Tuning an antibody Fv against a flavin reductase

The target is a flavin reductase from Micromonosporaceae, possibly just one domain of it: MTTHAPVLPVWRCGGCDAPWPCRTRQRELRAEFDEAPTCLALYMGAQLVRASEDLTSVPAGVLHQRFLGWLR

The binder is an antibody Fv, which starts as: VH: QVQLVQSGAEVKKPGSSVKVSCKASGYTSKFYIDSWVRQAPGQGLEYLGIIFPHADVDNYNEKFKGRVTITADKSTSTAYMELSSLRSEDTAVYYCARSDFSGSSKLGGEDVWGQGTMVTVSS VL: DVVMTQSPLSLPVTLGQPASISCRSSQSIDDENLINLLYWFQQRPGQSPRRLIYEGSNRDSGVPDRFSGSGSGTDFTLKISRVEAEDVGVYYCMQQYLLHQTFGQGTKLEIK

Folding the sequences together gives this model.
Amino acid sequence: MTTHAPVLPVWRCGGCDAPWPCRTRQRELRAEFDEAPTCLALYMGAQLVRASEDLTSVPAGVLHQRFLGWLR
Amino acid sequence: QVQLVQSGAEVKKPGSSVKVSCKASGYTSKFYIDSWVRQAPGQGLEYLGIIFPHADVDNYNEKFKGRVTITADKSTSTAYMELSSLRSEDTAVYYCARSDFSGSSKLGGEDVWGQGTMVTVSS
Amino acid sequence: DVVMTQSPLSLPVTLGQPASISCRSSQSIDDENLINLLYWFQQRPGQSPRRLIYEGSNRDSGVPDRFSGSGSGTDFTLKISRVEAEDVGVYYCMQQYLLHQTFGQGTKLEIK
Repeated sequence: MTTHAPVLPVWRCGGCDAPWPCRTRQRELRAEFDEAPTCLALYMGAQLVRASEDLTSVPAGVLHQRFLGWLR
Repeated sequence: QVQLVQSGAEVKKPGSSVKVSCKASGYTSKFYIDSWVRQAPGQGLEYLGIIFPHADVDNYNEKFKGRVTITADKSTSTAYMELSSLRSEDTAVYYCARSDFSGSSKLGGEDVWGQGTMVTVSS
Repeated sequence: DVVMTQSPLSLPVTLGQPASISCRSSQSIDDENLINLLYWFQQRPGQSPRRLIYEGSNRDSGVPDRFSGSGSGTDFTLKISRVEAEDVGVYYCMQQYLLHQTFGQGTKLEIK
């Protein structure tokens, strides 16, 4: 299966080259955490913190929406 | 119910390391987060780090400048916290705690704390 | 880092009377994209901490209904409607924004 993991430090999807999390990764994560939506939110929050350390030129609000906005 | 049982008290010299274990017994779930928290004598609670084994994610309090390593052994249901380059101010009770977010309580899960492990750092 | 500031730090209360503990965060932890990640803990003398309230206002299993949590944004409150002798201990608020946990300083509740 094509792995939709992020390529660090640029945070693009290794499988489809979209900004991570790509739409495919979002669907995978929703399915994996179907029983635990709070855990998915915490997982994505951890990724946001890591991404903010790499993507220092991207405004915090933009990264926040990118990593967390799709959870709703 | 889940119980968390920690390893016994330790007396350490400055500059050494300590590794505290936390063994879970009872039901198991894949959607849990283990936290490590310490409490110096007469002081409040201080976060050390967290591990989310299902997602292979960890996070640490930057205050400790990479001195803390948290790991988990899924086969034995045991988590570990190692603190290196010990100082006298690291004297504290070290707790592990688990939040389980699966099952019927998807938002809160159950909260369980270990009994604490006293670590004394003295020359 | 998000700093959590509790007040009061010492809370002597007459048995049977209400008690209120305030917790303020240095930045908002209650936004539209995240679940409110504020928690309240009780530590009785000589015991490990115990979670009372998760995600702002939800009581854990077995926590008496005299305990309630409220608040949003940066201001949060734990209330005890009628203090009982077993409520003696130290109460902590905690936030878990982005897997970083930050505790308040603690509020020591005593029966006067």

The site is a mostly helical stretch of the target from E32 to V49, together with H64, L68 and L71. One end is acidic, with E32 and the loop residues D34 and E35. Beside it runs a largely nonpolar surface that includes F33, C39, L42 and Y43. At the start, VH covers the acidic end and the aromatic residues, VL lies toward target G45 and H64, and both chains reach target L42.

Numbering is sequential along each chain, and binder residues are marked VH or VL. All structures and binding effects here are computed, and none has been measured. Each step is made on, and compared with, the baseline, meaning the best design so far.

The first step, VL E32I/L98H/L99P, is predicted to bind more loosely than the baseline. In CDR-L3, VL L98 rests against target G45, L48 and V49, and VL L99 against L42 and A46, while VL E32 only grazes target R72. The variant cannot be placed reliably on the target. Losing both leucines is a plausible cause, though the three effects cannot be separated.

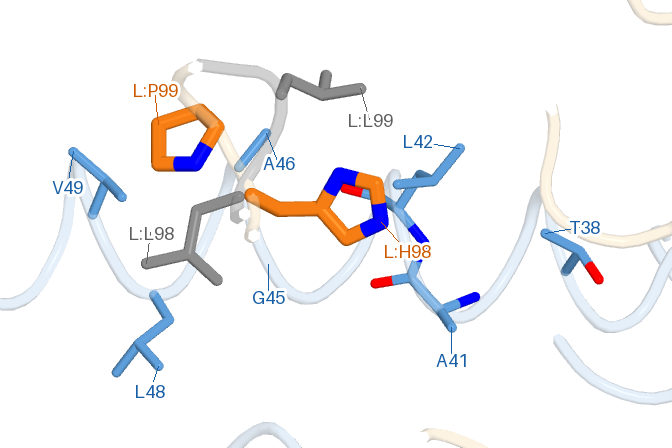
VL L98H/L99P is overlaid on the baseline pose near target L42, G45, A46 and V49, with old side chains gray, new ones orange and target residues blue. Here and below, any dashes link polar atoms that lie close in one sampled model; the text counts only contacts that most of the models share.

What VL E32D does, basically, is leave predicted binding as it was. The CDR-L1 glutamate only brushes target R72, and the shorter aspartate holds no lasting contact, so there seems little to lose here. The baseline stays.

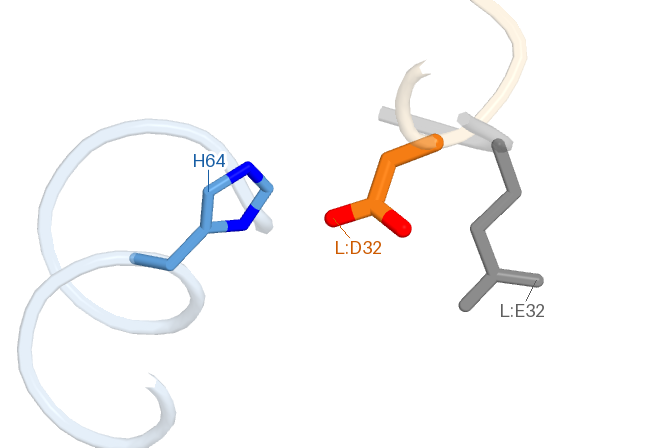
VL E32D is shown with target H64.

For VL L34Y, we'd expect binding on par with the baseline's. This CDR-L1 leucine lies against target A41 and L68, and tyrosine keeps only A41. The position seems to have room for a ring without profiting from it, and the leucine is retained.

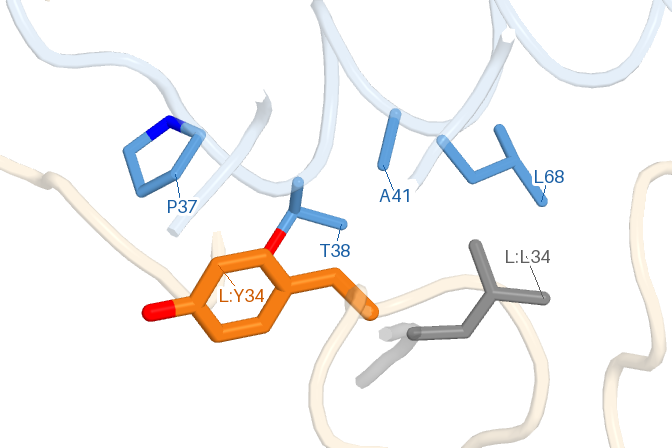
VL L34Y is shown with target P37, T38, A41 and L68.

The predicted outcome of VH L107S is a gain in binding. Leucine and serine both just skim target T38 from CDR-H3. Elsewhere, VH F31 gains target C39, and VH K106 stops packing against target E35 and P37. These contacts don't clearly explain the gain, although a small polar residue may let the loop settle differently. This variant becomes the baseline.

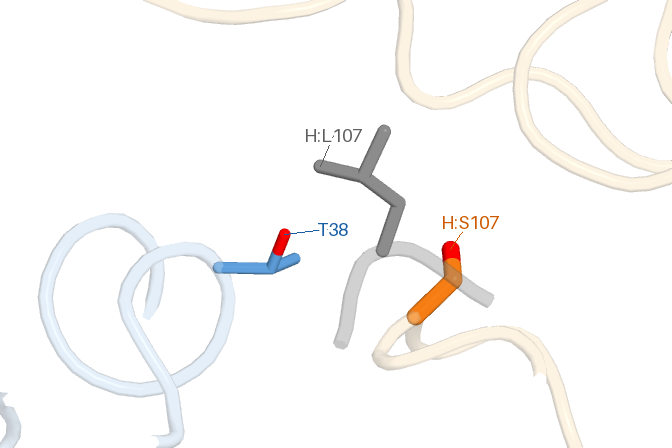
VH L107S is shown with target T38.

VH K106L is modelled as a looser binder than the new baseline. The CDR-H3 lysine lightly touches target E35 and T38, whereas leucine finds no steady partner. A positive charge near the acidic loop probably helps even without close packing, and the lysine stays.

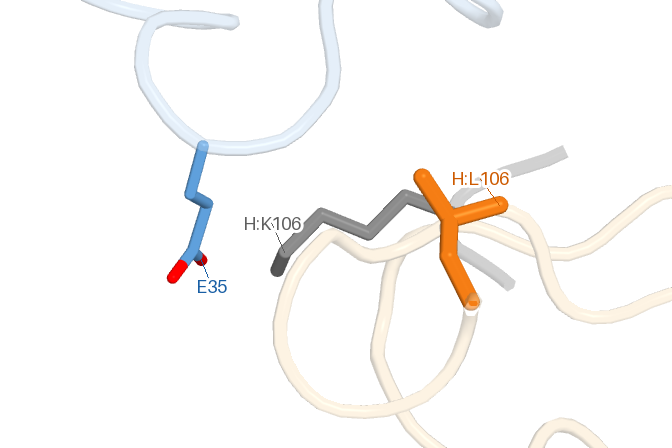
VH K106L is shown with target E35.

What VH F52L does in the prediction is reduce binding. Both side chains sit against target C39 and Y43 from CDR-H2, so the contact partners alone don't explain it. A broad, flat ring may fill this space better than a branched leucine.

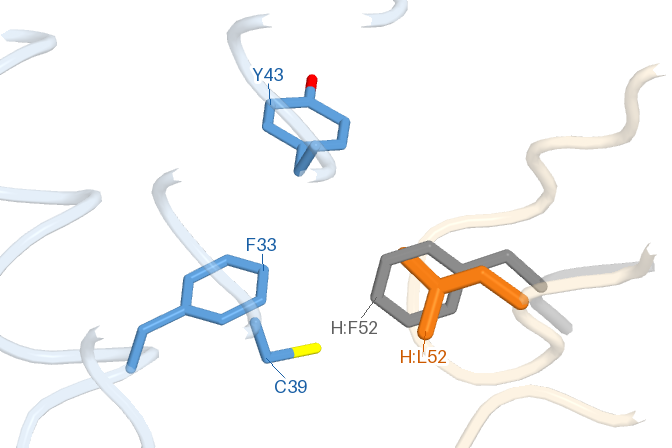
VH F52L is shown with target F33, C39 and Y43.

With VH H54N, we'd expect weaker binding than the baseline's. This CDR-H2 histidine hydrogen-bonds to target E32 and leans on F33, and asparagine maintains neither contact. Asparagine can form hydrogen bonds too, but it may lack the reach here, and it has no ring to offer the target's phenylalanine.

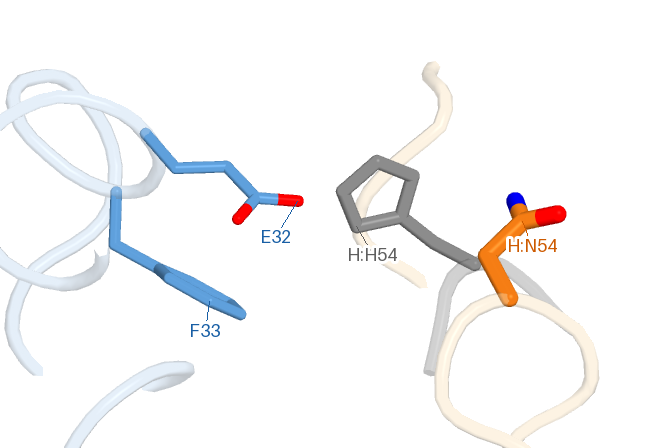
VH H54N is shown with target E32 and F33.

The computed outcome of VL L99K is a loss of binding. The leucine covers target L42 and A46, and with lysine no reliable bound arrangement emerges. The likely problem is the cost of burying a charge against nonpolar side chains. Unlike the first step, this one tests the position on its own.

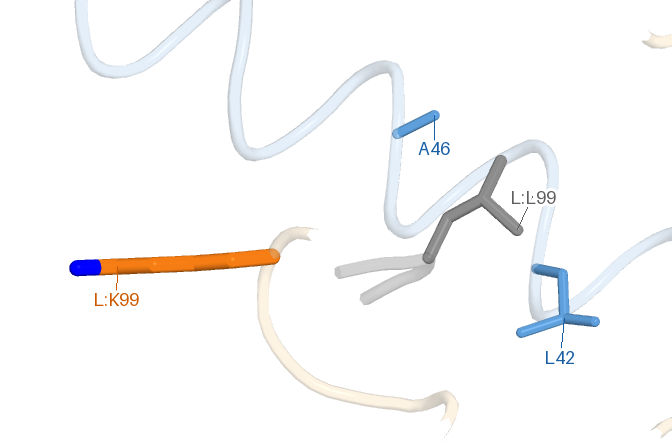
VL L99K is overlaid on the baseline pose beside target L42 and A46.

VL N33W/I35T/H100W is predicted to hold the target more loosely than the baseline does. In CDR-L1, VL N33 contacts target L68, and tryptophan extends that to G69 and R72, while VL I35T gives up a faint touch on target T38. In CDR-L3, VL H100 packs against target V49, which its replacement hardly reaches. No single substitution can be blamed, but wider contact at one position evidently doesn't guarantee a better design.

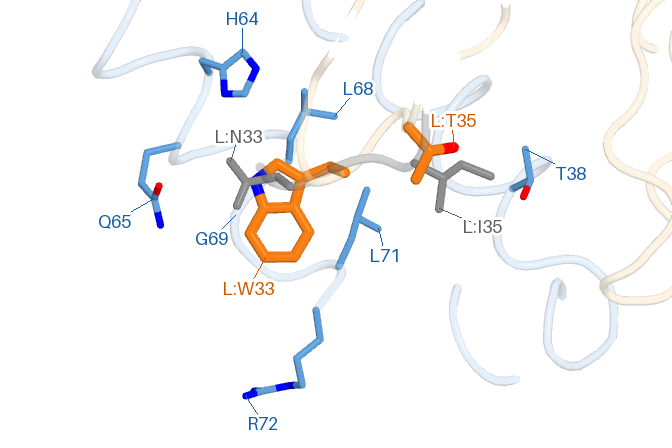
VL N33W/I35T is shown with target residues including T38, L68, G69 and R72.

Taken together, what VH F31H/D58T and VL I35L do is lower predicted binding. In CDR-H1, VH F31 nestles against target F33, A36 and C39. Histidine keeps the first two, loses C39, and adds packing and a backbone hydrogen bond with target E32. The other substitutions remove marginal contacts, VH D58 with target R50 and VL I35 with target T38. The more polar ring may be the cost, but this step doesn't isolate it.

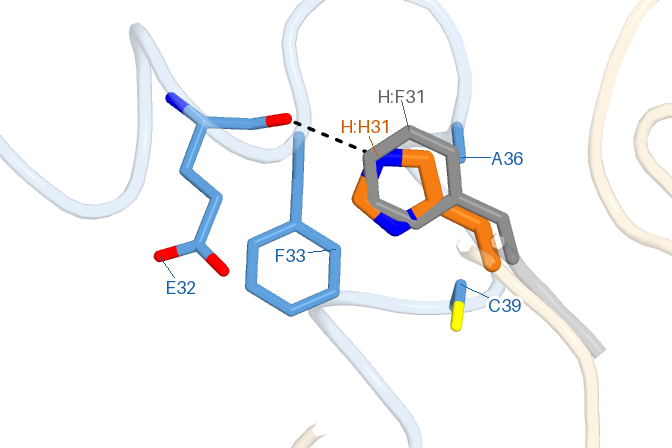
VH F31H is shown with target E32, F33, A36 and C39.

For VH F31R, we'd expect binding to be weaker than the baseline's. Arginine hydrogen-bonds to the backbone of target E32 and D34 but abandons the phenylalanine's packing on F33, A36 and C39. VH H54 also loses target F33. The new polar bonds apparently don't repay the lost nonpolar contact, so the baseline still carries only VH L107S.

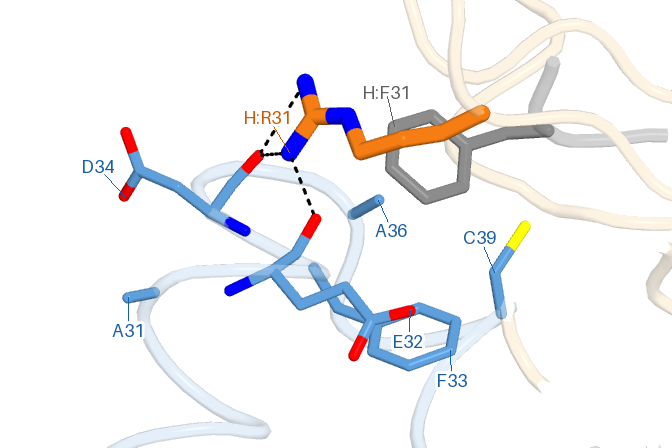
VH F31R is shown with target residues including E32, F33, D34, A36 and C39.

The modelled outcome of VH I33M is a gain in binding. Both residues meet target L42 from CDR-H1, while VH F31 picks up target E35 and VH H54 lets go of target F33. The contacts give no clear reason, though the longer, more flexible methionine may fit around the target's leucine more snugly. It joins the baseline.

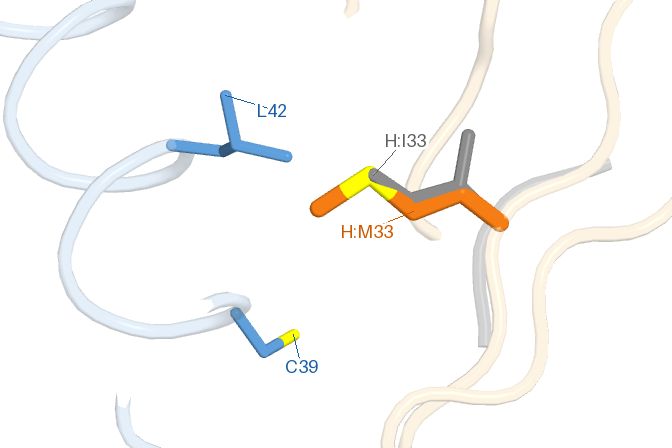
VH I33M is shown with target C39 and L42.

VL D31A is predicted to be on par with this baseline. Alanine removes a hydrogen bond from CDR-L1 to target H64. Nearby, VL L34 gains target L71 and VL N33 loses target L68. The bond seems to be worth little, as often happens when water can take a partner's place. The aspartate stays in the baseline at this step.

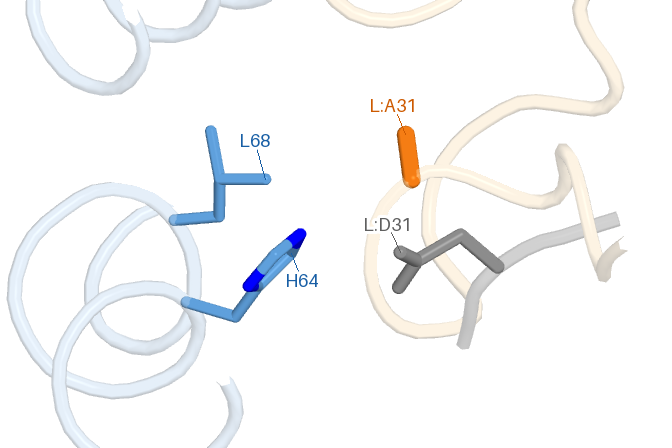
VL D31A is shown with target H64 and L68.

What VH F52L does, now with VH M33 in place, is sharply reduce predicted binding. The phenylalanine here packs against target F33, C39 and Y43, while leucine only grazes the last two. VH M33 also loses target L42, although VH H54 regains target F33. The penalty is larger than before, which suggests that the ring and the methionine support each other's packing.

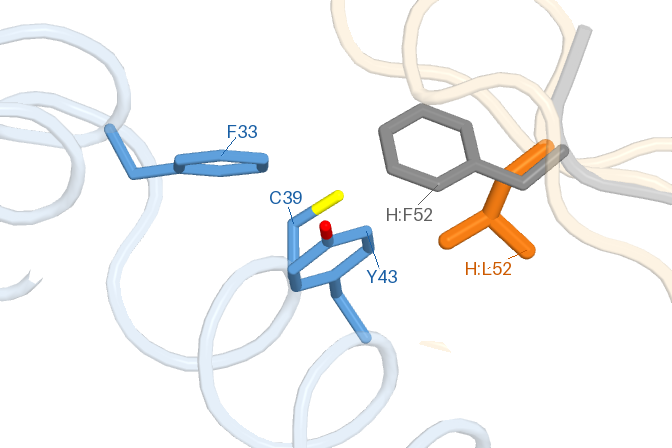
VH F52L is shown with target F33, C39 and Y43.

For VH F31K, we'd expect weaker binding than the baseline's. Of the phenylalanine's contacts with target F33, E35, A36 and C39, lysine keeps only F33, and the hydrogen bond from VH H54 to target E32 disappears. Along with the histidine and arginine variants, this points to a position that prefers a nonpolar ring despite the acidic residues around it.

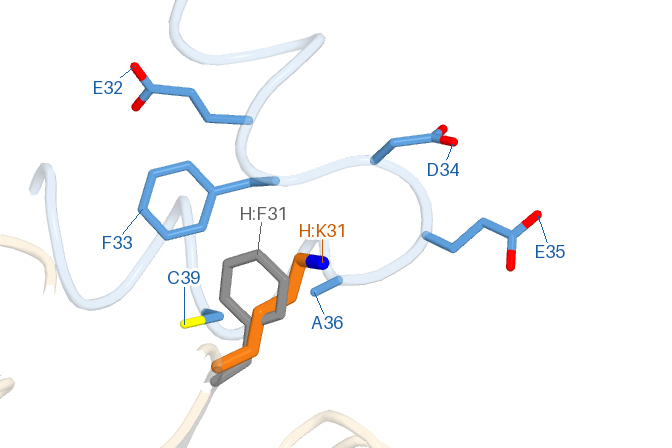
VH F31K is shown with target E32 through A36 and C39.

The predicted outcome of VL D31S is no real change in binding. Serine, like alanine, drops the hydrogen bond to target H64, while VL N33 loses target L68 and VL L34 loses target A41. The bond again looks dispensable, and the baseline is unchanged.

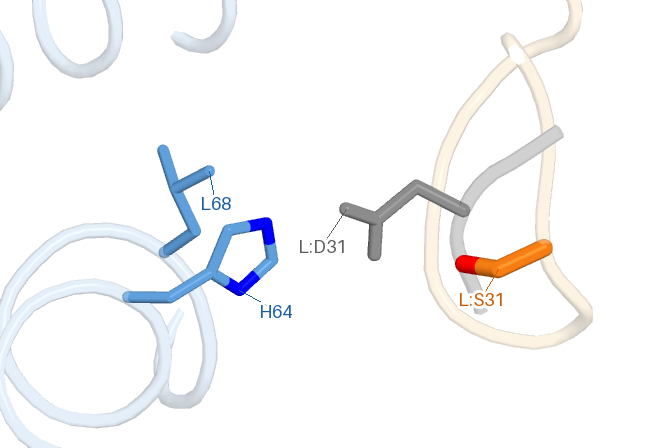
VL D31S is shown with target H64 and L68.

VH S102K with VL D31A/L98V is predicted to bind more tightly than the baseline. In CDR-H3, VH S102 hardly reaches target E35, but lysine lies along E35 and A36 and hydrogen-bonds to the backbone of D34. VL L98V keeps target G45 and trades V49 for A46, and VL D31A again gives up target H64. Around them, VL I35 gains target L42 and L68, which VL Q96 and VL N33 respectively lose, and VH F31 leaves target E35.

Since VL D31A was neutral alone, the lysine or the valine is the likelier source of the gain, but this step cannot divide the credit. All three are carried forward.

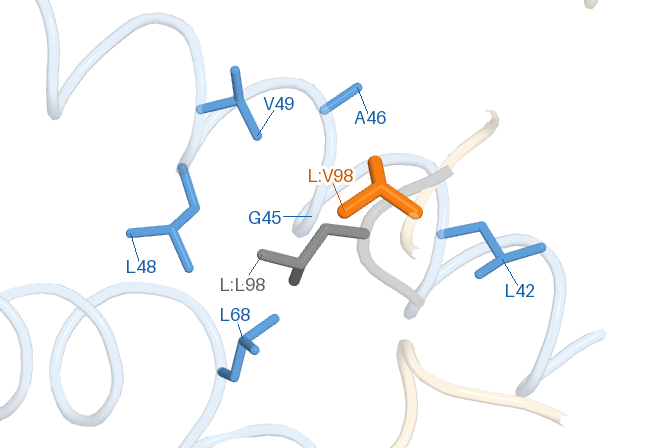
VL L98V is shown with target residues including L42, G45, A46 and V49.

What VH K102D does is cut predicted binding steeply. Aspartate keeps none of the lysine's contacts with target D34, E35 and A36, and several VL contacts slip back toward their earlier pattern. A short acidic side chain probably both falls short of this acidic loop and is repelled by it. That supports keeping the lysine, though it doesn't tell us how much lysine adds over serine.

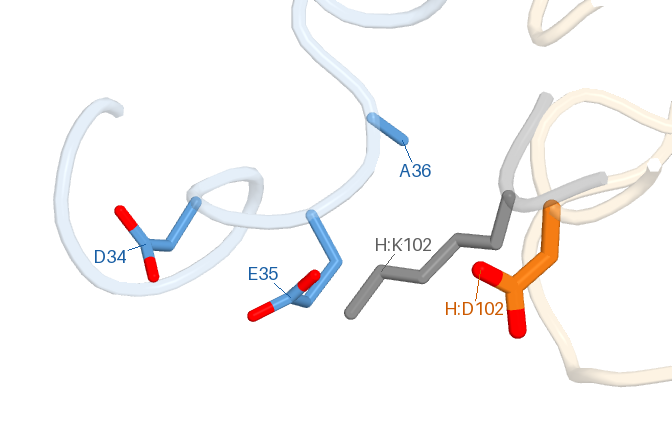
VH K102D is shown with target D34, E35 and A36.

The best design overall carries VH I33M/S102K/L107S and VL D31A/L98V. It is predicted to bind far better than the start, and its interface is modelled with confidence. Its sequence is: VH: QVQLVQSGAEVKKPGSSVKVSCKASGYTSKFYMDSWVRQAPGQGLEYLGIIFPHADVDNYNEKFKGRVTITADKSTSTAYMELSSLRSEDTAVYYCARSDFKGSSKSGGEDVWGQGTMVTVSS VL: DVVMTQSPLSLPVTLGQPASISCRSSQSIDAENLINLLYWFQQRPGQSPRRLIYEGSNRDSGVPDRFSGSGSGTDFTLKISRVEAEDVGVYYCMQQYVLHQTFGQGTKLEIK

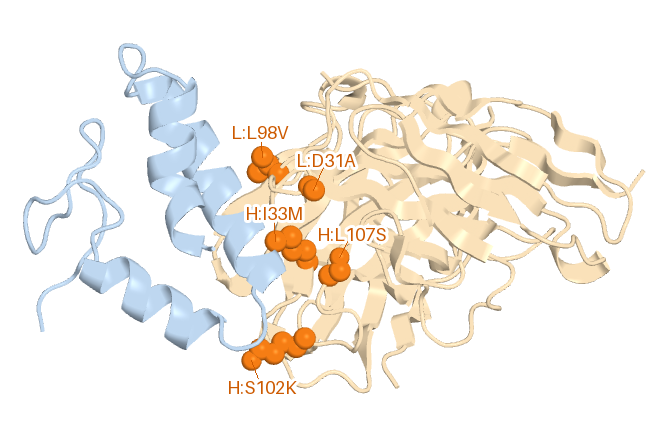
The whole final complex is shown with the target pale blue, the binder pale orange and the side chains that differ from the start as orange spheres.

Against this target, the predictions favor a nonpolar center with positive charge beside the acidic loop. The center calls for aromatic rings at VH F31 and VH F52 against target F33 and C39, and for methionine over isoleucine at VH 33 against target L42. At the edge, VH H54 supplies a hydrogen bond to target E32. Lysines suit VH 102 and VH 106, and in the final model the latter forms a salt bridge with target E35 and a backbone hydrogen bond to T38. Next door, at VH 107, serine is preferred to leucine.

On VL, the predictions favor aliphatic side chains, valine at 98 and leucine at 99, near the target helix around G45 and A46. VL 31, 32 and 34 tolerate the substitutions tried. The things to avoid are an acid at VH 102, a positive charge at VH 31 or VL 99, losing the ring at VH 52 or VH 54, and swapping the lysine at VH 106 for leucine.